Mutating an antibody Fv against an Asgard Sm domain-containing protein

The target is an Sm domain-containing protein from the Asgard group: MPIKALEQQLNDIVSIKLKDQRIFRGRLTRCDMYMNLTLVDAEELEEENTKAKYGQVLIRGNNILWIQIPE

Starting Fv, with heavy (HC) and light (LC) chains each numbered sequentially: VH: QVQLKQSGAELVRPGASVKLSCKASGYTFEYYNTNWLKKRPGQGLEWIARIRVYSGKLYYNENFKDKATLTAEKSSSNVYMQLSSLTSEDSAVYFCARITRLISPDSNRYGFVWGTGTTVTVSS VL: DIVMTQSQKFMSTSGGDRVSITCKTSQNIGNILAWFQQKPGQSPKLLIYSASNRDTGVSDRFTGSGSGTEFIFTISYAQSEDLADYFCHQMFYRPETFGAGTKLELK

In silico complex, binder last:
Amino acid sequence: MPIKALEQQLNDIVSIKLKDQRIFRGRLTRCDMYMNLTLVDAEELEEENTKAKYGQVLIRGNNILWIQIPE
Amino acid sequence: QVQLKQSGAELVRPGASVKLSCKASGYTFEYYNTNWLKKRPGQGLEWIARIRVYSGKLYYNENFKDKATLTAEKSSSNVYMQLSSLTSEDSAVYFCARITRLISPDSNRYGFVWGTGTTVTVSS
Amino acid sequence: DIVMTQSQKFMSTSGGDRVSITCKTSQNIGNILAWFQQKPGQSPKLLIYSASNRDTGVSDRFTGSGSGTEFIFTISYAQSEDLADYFCHQMFYRPETFGAGTKLELK
């Protein structure tokens, strides 16, 4: 059940890989039952290095390949 | 390469305190948690505590809240665990670990990076 | 806390035989169960995640099955490099908990 793990991560860091292979890391401020996410202070990553920075990123659940949650 | 290197073995007396270290390398330290676990022979691993380095939040297993204290030093990528009021029950190998969960539509996979382990022996 | 019970503390093999290890849980954890291998002086190695999925590079001699409260880990042809401690792990409920382990020994 991924939604419960995501709810526990609110206001903390997650990393998201999209189906187009882009990876974002940021502070999770919203998630819903369809896995639509809002990240703030987000970074786009390439090989663990910051490629670009964004203030806010909205991610549609259907574009998500995987979510990495620090435990 | 991603790794966690732990401090060397400790031989300590009952009633004393000890501070164990765990140095992270090969990843962006503050964006991951660092966990500590205890292993005694014949027993399962026990999760002790975790620090969310990004926020500074601390989470303790109820059984260890009066035993263990975690701190982090972001500038050196170190996490420390102090064990207090040592008894023979504290003799164990202690591991630090970076734990992640990778969630996809069809799987729920763990990612573990284990530290090298630190043996603590409390002599009578 | 979720109790993880491995009733067999020791298992013996003469090589080439099938070995099965059971892990029972005190509550239903779905399939959020992992199996680890640990050799003396080494850190644990993940073998099976989500009850039945092999981690990358893990031999197909290792299989996992079960769901809910009963899980089985099987080595189809035990070899000398398989002599190790094997333990189950759950992260469905916090805190995460581990079985006490089953040590596979040479007969």

All structures and binding outcomes here are computational predictions, and none comes from an assay.

1. The predicted outcome of HC Y54R with I99N is a large loss of binding. In the starting design, HC Y54 lies against target I13 and R27, while HC I99 touches target E71 and pairs with its backbone. The variant cannot be placed reliably, so its contacts are unknown. An arginine beside target R27 could be repelled, but either mutation may be responsible.

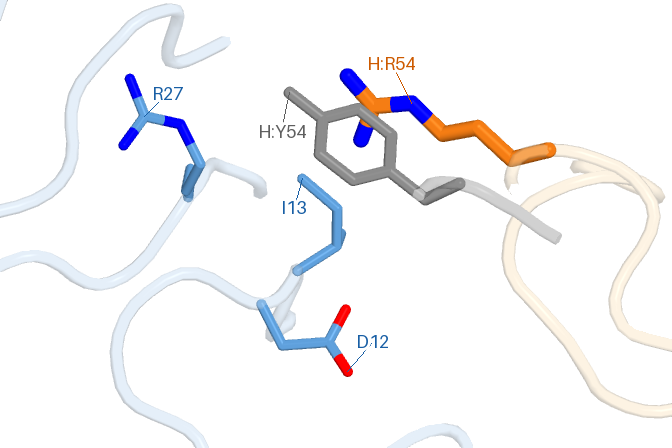
HC Y54R near target D12, I13 and R27, with the old side chain gray, the new one orange and target residues blue. Throughout, dashed lines are the polar contacts of just the one model drawn; a bond that most other predictions lack is treated as absent in the text.

2. All told, the HC Y31F and I99E variant is predicted to bind far more weakly, again without a trustworthy binding mode. HC Y31 rests on target I13 and R25 and hydrogen-bonds to E43, a bond phenylalanine cannot make. HC E99 would plausibly put negative charge beside target E71. The starting design remains the incumbent.

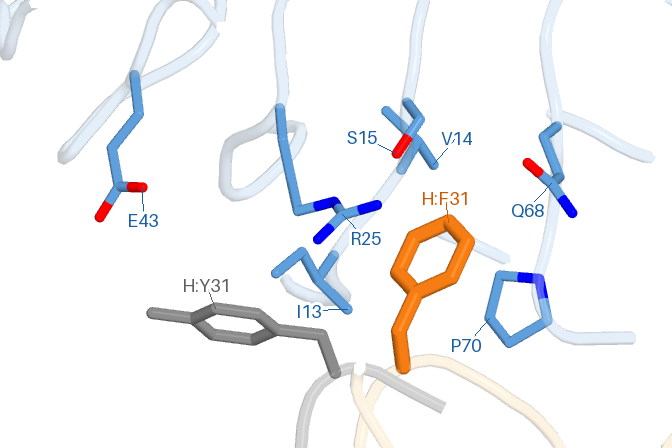
HC Y31F with target I13, R25, E43 and their neighbors.

3. Change: HC R52K and T100L. Predicted effect on the hold on the target: tighter. HC K52 keeps the salt bridge to target D12 but gives up arginine's hydrogen bond to Q9. HC L100 touches target Q68, as threonine did, and also reaches P70, which HC Y32 now meets too. Covering that nonpolar ring may help, though the mutations' shares are unresolved. Both carry forward into the new incumbent.

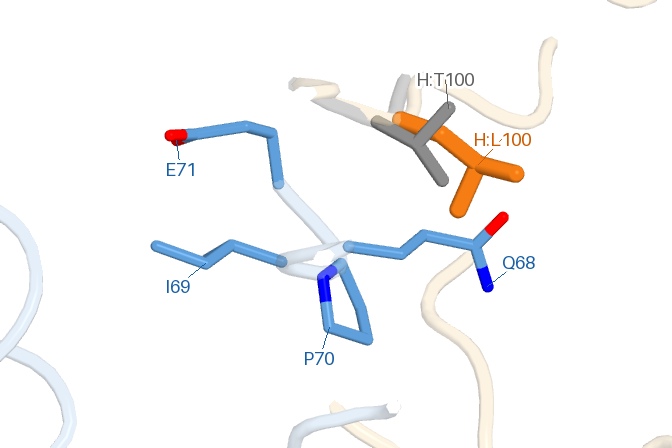
HC T100L beside target Q68 through E71.

4. When HC E30K and L100V are introduced, the modelled complex is about as stable as the incumbent. HC position 30 has no lasting target contact with either charge. The shorter HC V100 keeps target Q68, but both it and HC Y32 lose P70, apparently at little cost. Neither mutation is kept.

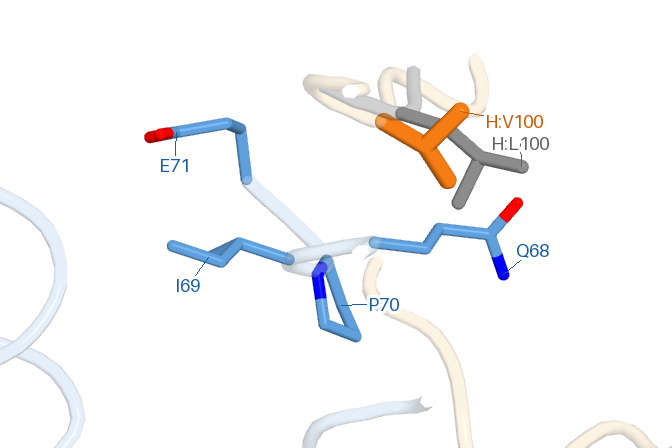
HC L100V beside target Q68 through E71.

5. The predicted outcome of HC L100V with P105A is no real change in binding. The same contacts with target P70 disappear, and HC position 105 only grazes target L65 as either proline or alanine. This again suggests that leucine's extra reach is dispensable. The incumbent stands.

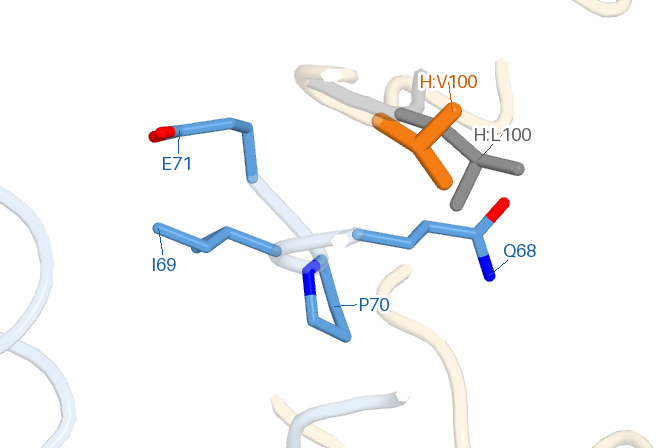
HC L100V with target Q68, I69, P70 and E71.

6. All told, the HC N33D and I103L variant is predicted to bind much like the incumbent, which stays. HC D33 keeps the hydrogen bond to target E71's backbone but loses the one to P70's. HC K52 takes that over, trading its salt bridge with target D12 for simple contact, while HC S55 hydrogen-bonds to D12. HC L103 retains target P2 and the backbone bond to I67, and adds I69. These exchanges may cancel out.

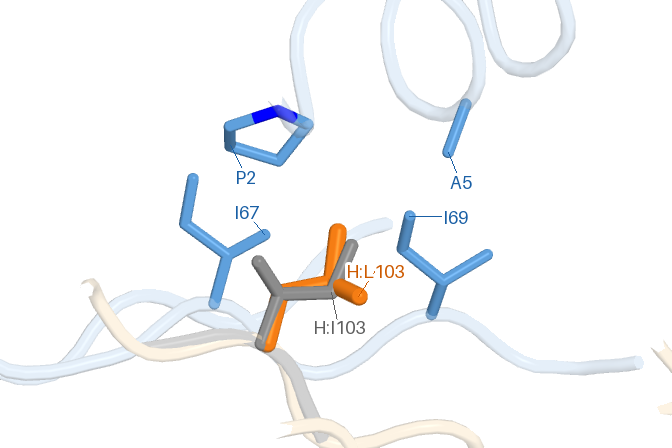
HC I103L among target P2, A5, I67 and I69.

7. Change: HC I99K and R101F. Predicted effect on the hold: neither tighter nor looser, so neither is kept. HC K99 preserves isoleucine's contact and backbone bond with target E71. HC F101 loses the salt bridge to E71 but lies against target A5, I69 and E71, still bonded to I69's backbone. Nonpolar contact may make up for the lost charge pair.

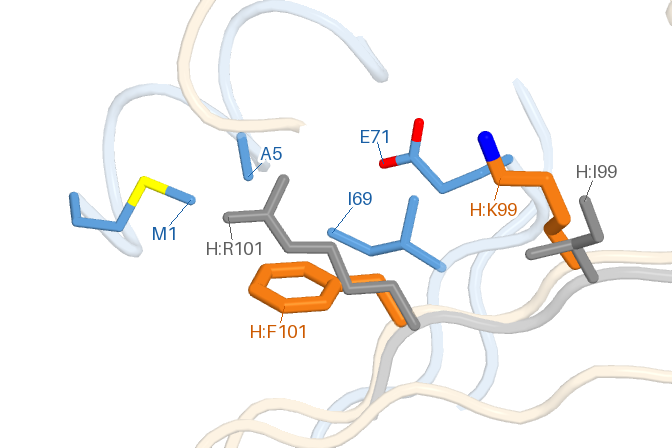
HC R101F and I99K with target M1, A5, I69 and E71.

8. When HC L100S and L102D are introduced, the modelled complex is weaker, and the incumbent stays. HC S100 and Y32 lose target P70. HC D102 gains a hydrogen bond to target Q68 but leaves W66, which leucine covered. New contacts from HC T28 to target R25 and HC I103 to target I69 do not compensate. Since losing P70 was tolerated earlier, uncovering the tryptophan is the likelier cost.

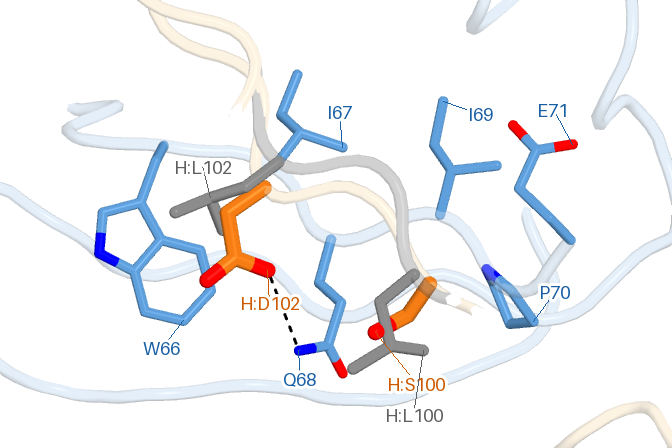
HC L100S and L102D along target W66 through E71.

9. The predicted outcome of HC K52R with L100H is a loss of binding, so both are dropped. HC R52 hydrogen-bonds to target Q9, but the D12 salt bridge is gone. HC H100 keeps only target Q68, and HC Y32 loses P70. Although HC I103 gains target I69, HC N33 and R50 both let go of contacts with E71. The disturbance around target D12 and E71 may explain the loss.

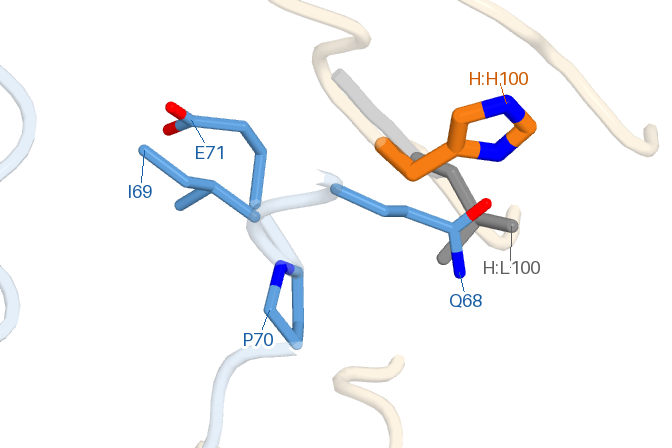
HC L100H beside target Q68 through E71.

10. All told, the HC L102T and S104T variant is predicted to bind more strongly and becomes the incumbent. HC T102 stays against target W66 and hydrogen-bonds to Q68, where leucine only made contact. Threonine's methyl and hydroxyl seem to suit this pairing of an aromatic ring and an amide. HC position 104 skims target L65 and W66 before and after, and HC Y32 gains a hydrogen bond to target R25.

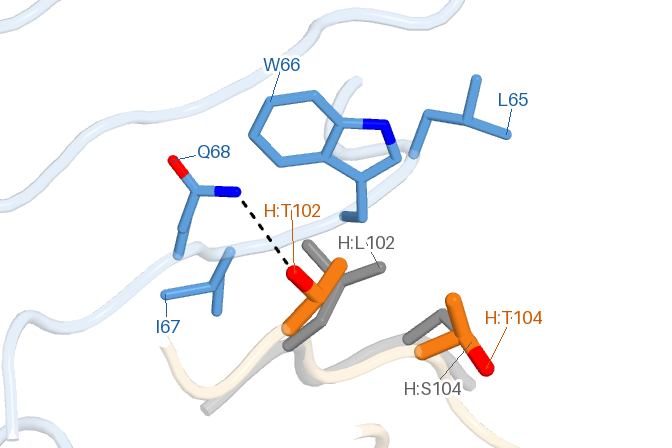
HC L102T and S104T along target L65 through Q68.

11. Change: HC T28R and D106N. Predicted effect on the hold: essentially none, and the incumbent stands. HC T28 only brushes target R25. Arginine lies against it and forms a salt bridge with target E43, but repulsion from R25 may offset that gain. HC position 106 makes no persistent contact either way.

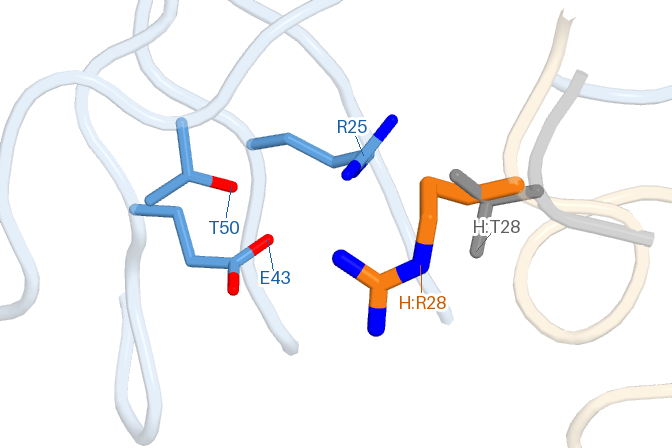
HC T28R near target R25, E43 and T50.

12. When HC N33H and Y54F are introduced, the modelled complex is weaker, and neither is kept. HC H33 still touches target P70 and E71 but loses asparagine's hydrogen bonds to their backbone. HC F54 keeps target I13 and loses R27. Either loss could matter, as the shapes are roughly preserved while the polar groups change.

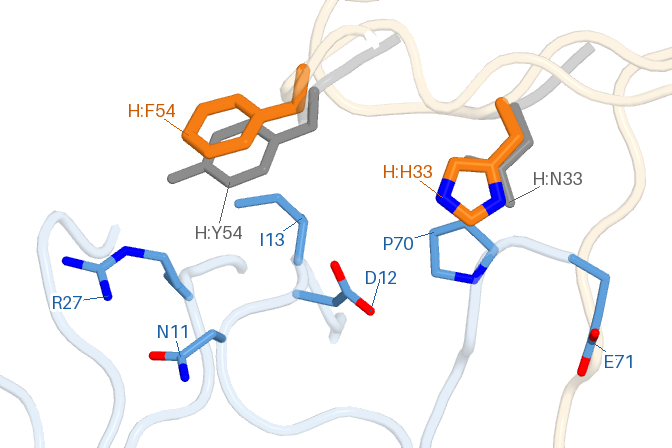
HC N33H and Y54F with target D12, I13, R27, P70 and E71.

13. The predicted outcome of HC Y31F with R101F is no real change, leaving the incumbent in place. HC F31 covers target I13 and R25 as tyrosine does, although HC Y32 loses its bond to R25. HC F101 again adds contact with target A5 and I69. Tolerance of Y31F here points to I99E as the likelier problem in design 2, though the backgrounds differ.

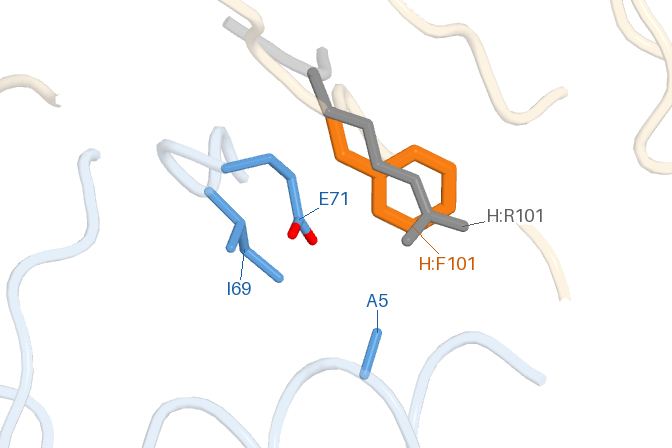
HC R101F against target A5, I69 and E71.

14. All told, the HC L100T and G111T variant is predicted to bind about the same, and is not adopted. HC T100 keeps target Q68 and loses P70, while HC Y32 loses both P70 and R25. HC position 111 has no stable target contact either way. This hints that R52K contributed in design 3, without isolating it.

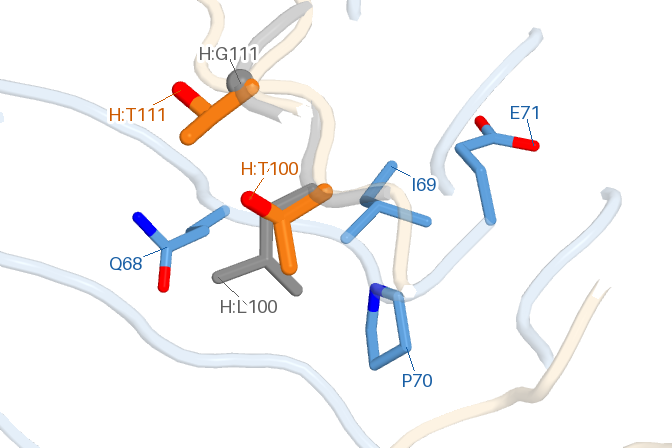
HC L100T and G111T, with target Q68 through E71.

15. Change: HC P105H and LC M91R. Predicted effect on the hold: no appreciable difference, so the incumbent stays. HC H105 loses proline's faint contact with target M1 and L65. LC R91 keeps methionine's contact with target E71 and adds a salt bridge. That may add little because LC R94 already pairs with this glutamate.

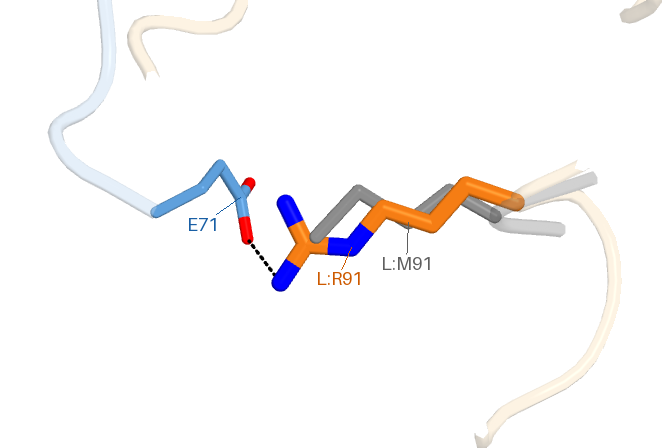
LC M91R beside target E71.

16. When HC S55G and T104S are introduced, the modelled complex is much the same, and neither is kept. HC G55 loses a marginal contact with target D12, while HC S104 skims target L65 and W66 just as threonine does. This suggests that L102T was the more useful mutation in design 10.

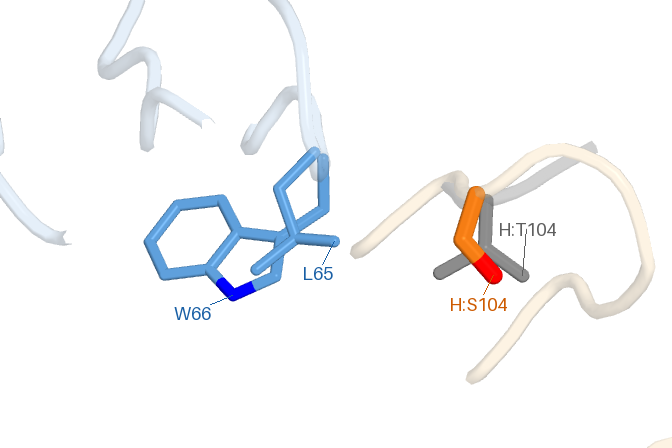
HC T104S near target L65 and W66.

The best overall is design 10, which carries HC R52K, T100L, L102T and S104T and is predicted to bind better than the start, with a confidently modelled interface: VH: QVQLKQSGAELVRPGASVKLSCKASGYTFEYYNTNWLKKRPGQGLEWIARIKVYSGKLYYNENFKDKATLTAEKSSSNVYMQLSSLTSEDSAVYFCARILRTITPDSNRYGFVWGTGTTVTVSS VL: DIVMTQSQKFMSTSGGDRVSITCKTSQNIGNILAWFQQKPGQSPKLLIYSASNRDTGVSDRFTGSGSGTEFIFTISYAQSEDLADYFCHQMFYRPETFGAGTKLELK

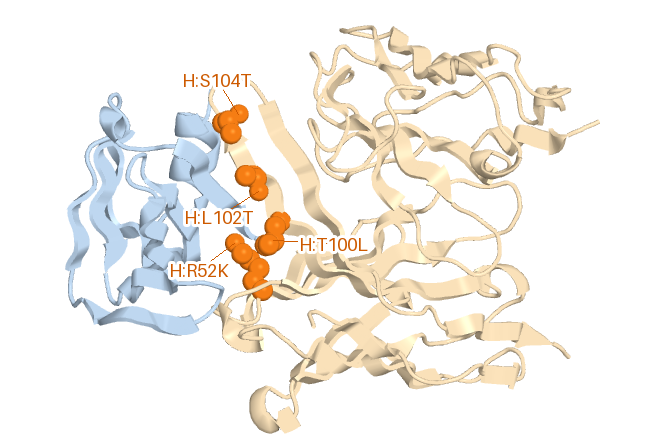
The final complex, with the target pale blue, the binder pale orange and side chains that differ from the start as orange spheres.

The predictions favor a binder whose CDR-H3 runs along the end of the target sequence, with HC I103, R101 and I99 pairing backbone to backbone with target I67, I69 and E71. Side chains there have some latitude: leucine is tolerated at HC 103, phenylalanine at 101 and lysine at 99. Target E71 is also held by HC N33, N35 and R50 and by LC M91 and R94, with asparagine at HC 33 bonding to the P70 backbone too.

Among side chains, the predictions favor threonine at HC 102 to serve both target W66 and Q68, and lysine at HC 52 for target D12. They also favor an aromatic ring at HC 31 over target I13 and R25, and tyrosine at HC 54 over I13 and R27. Leucine, valine and threonine all suit HC 100.

The mutations to avoid, each tested only as part of a pair, are HC I99N or I99E, L102D, N33H, Y54R or Y54F, and L100S or L100H. Extra salt bridges to target E43 or E71 and changes at the fringe of the interface bring no predicted gain.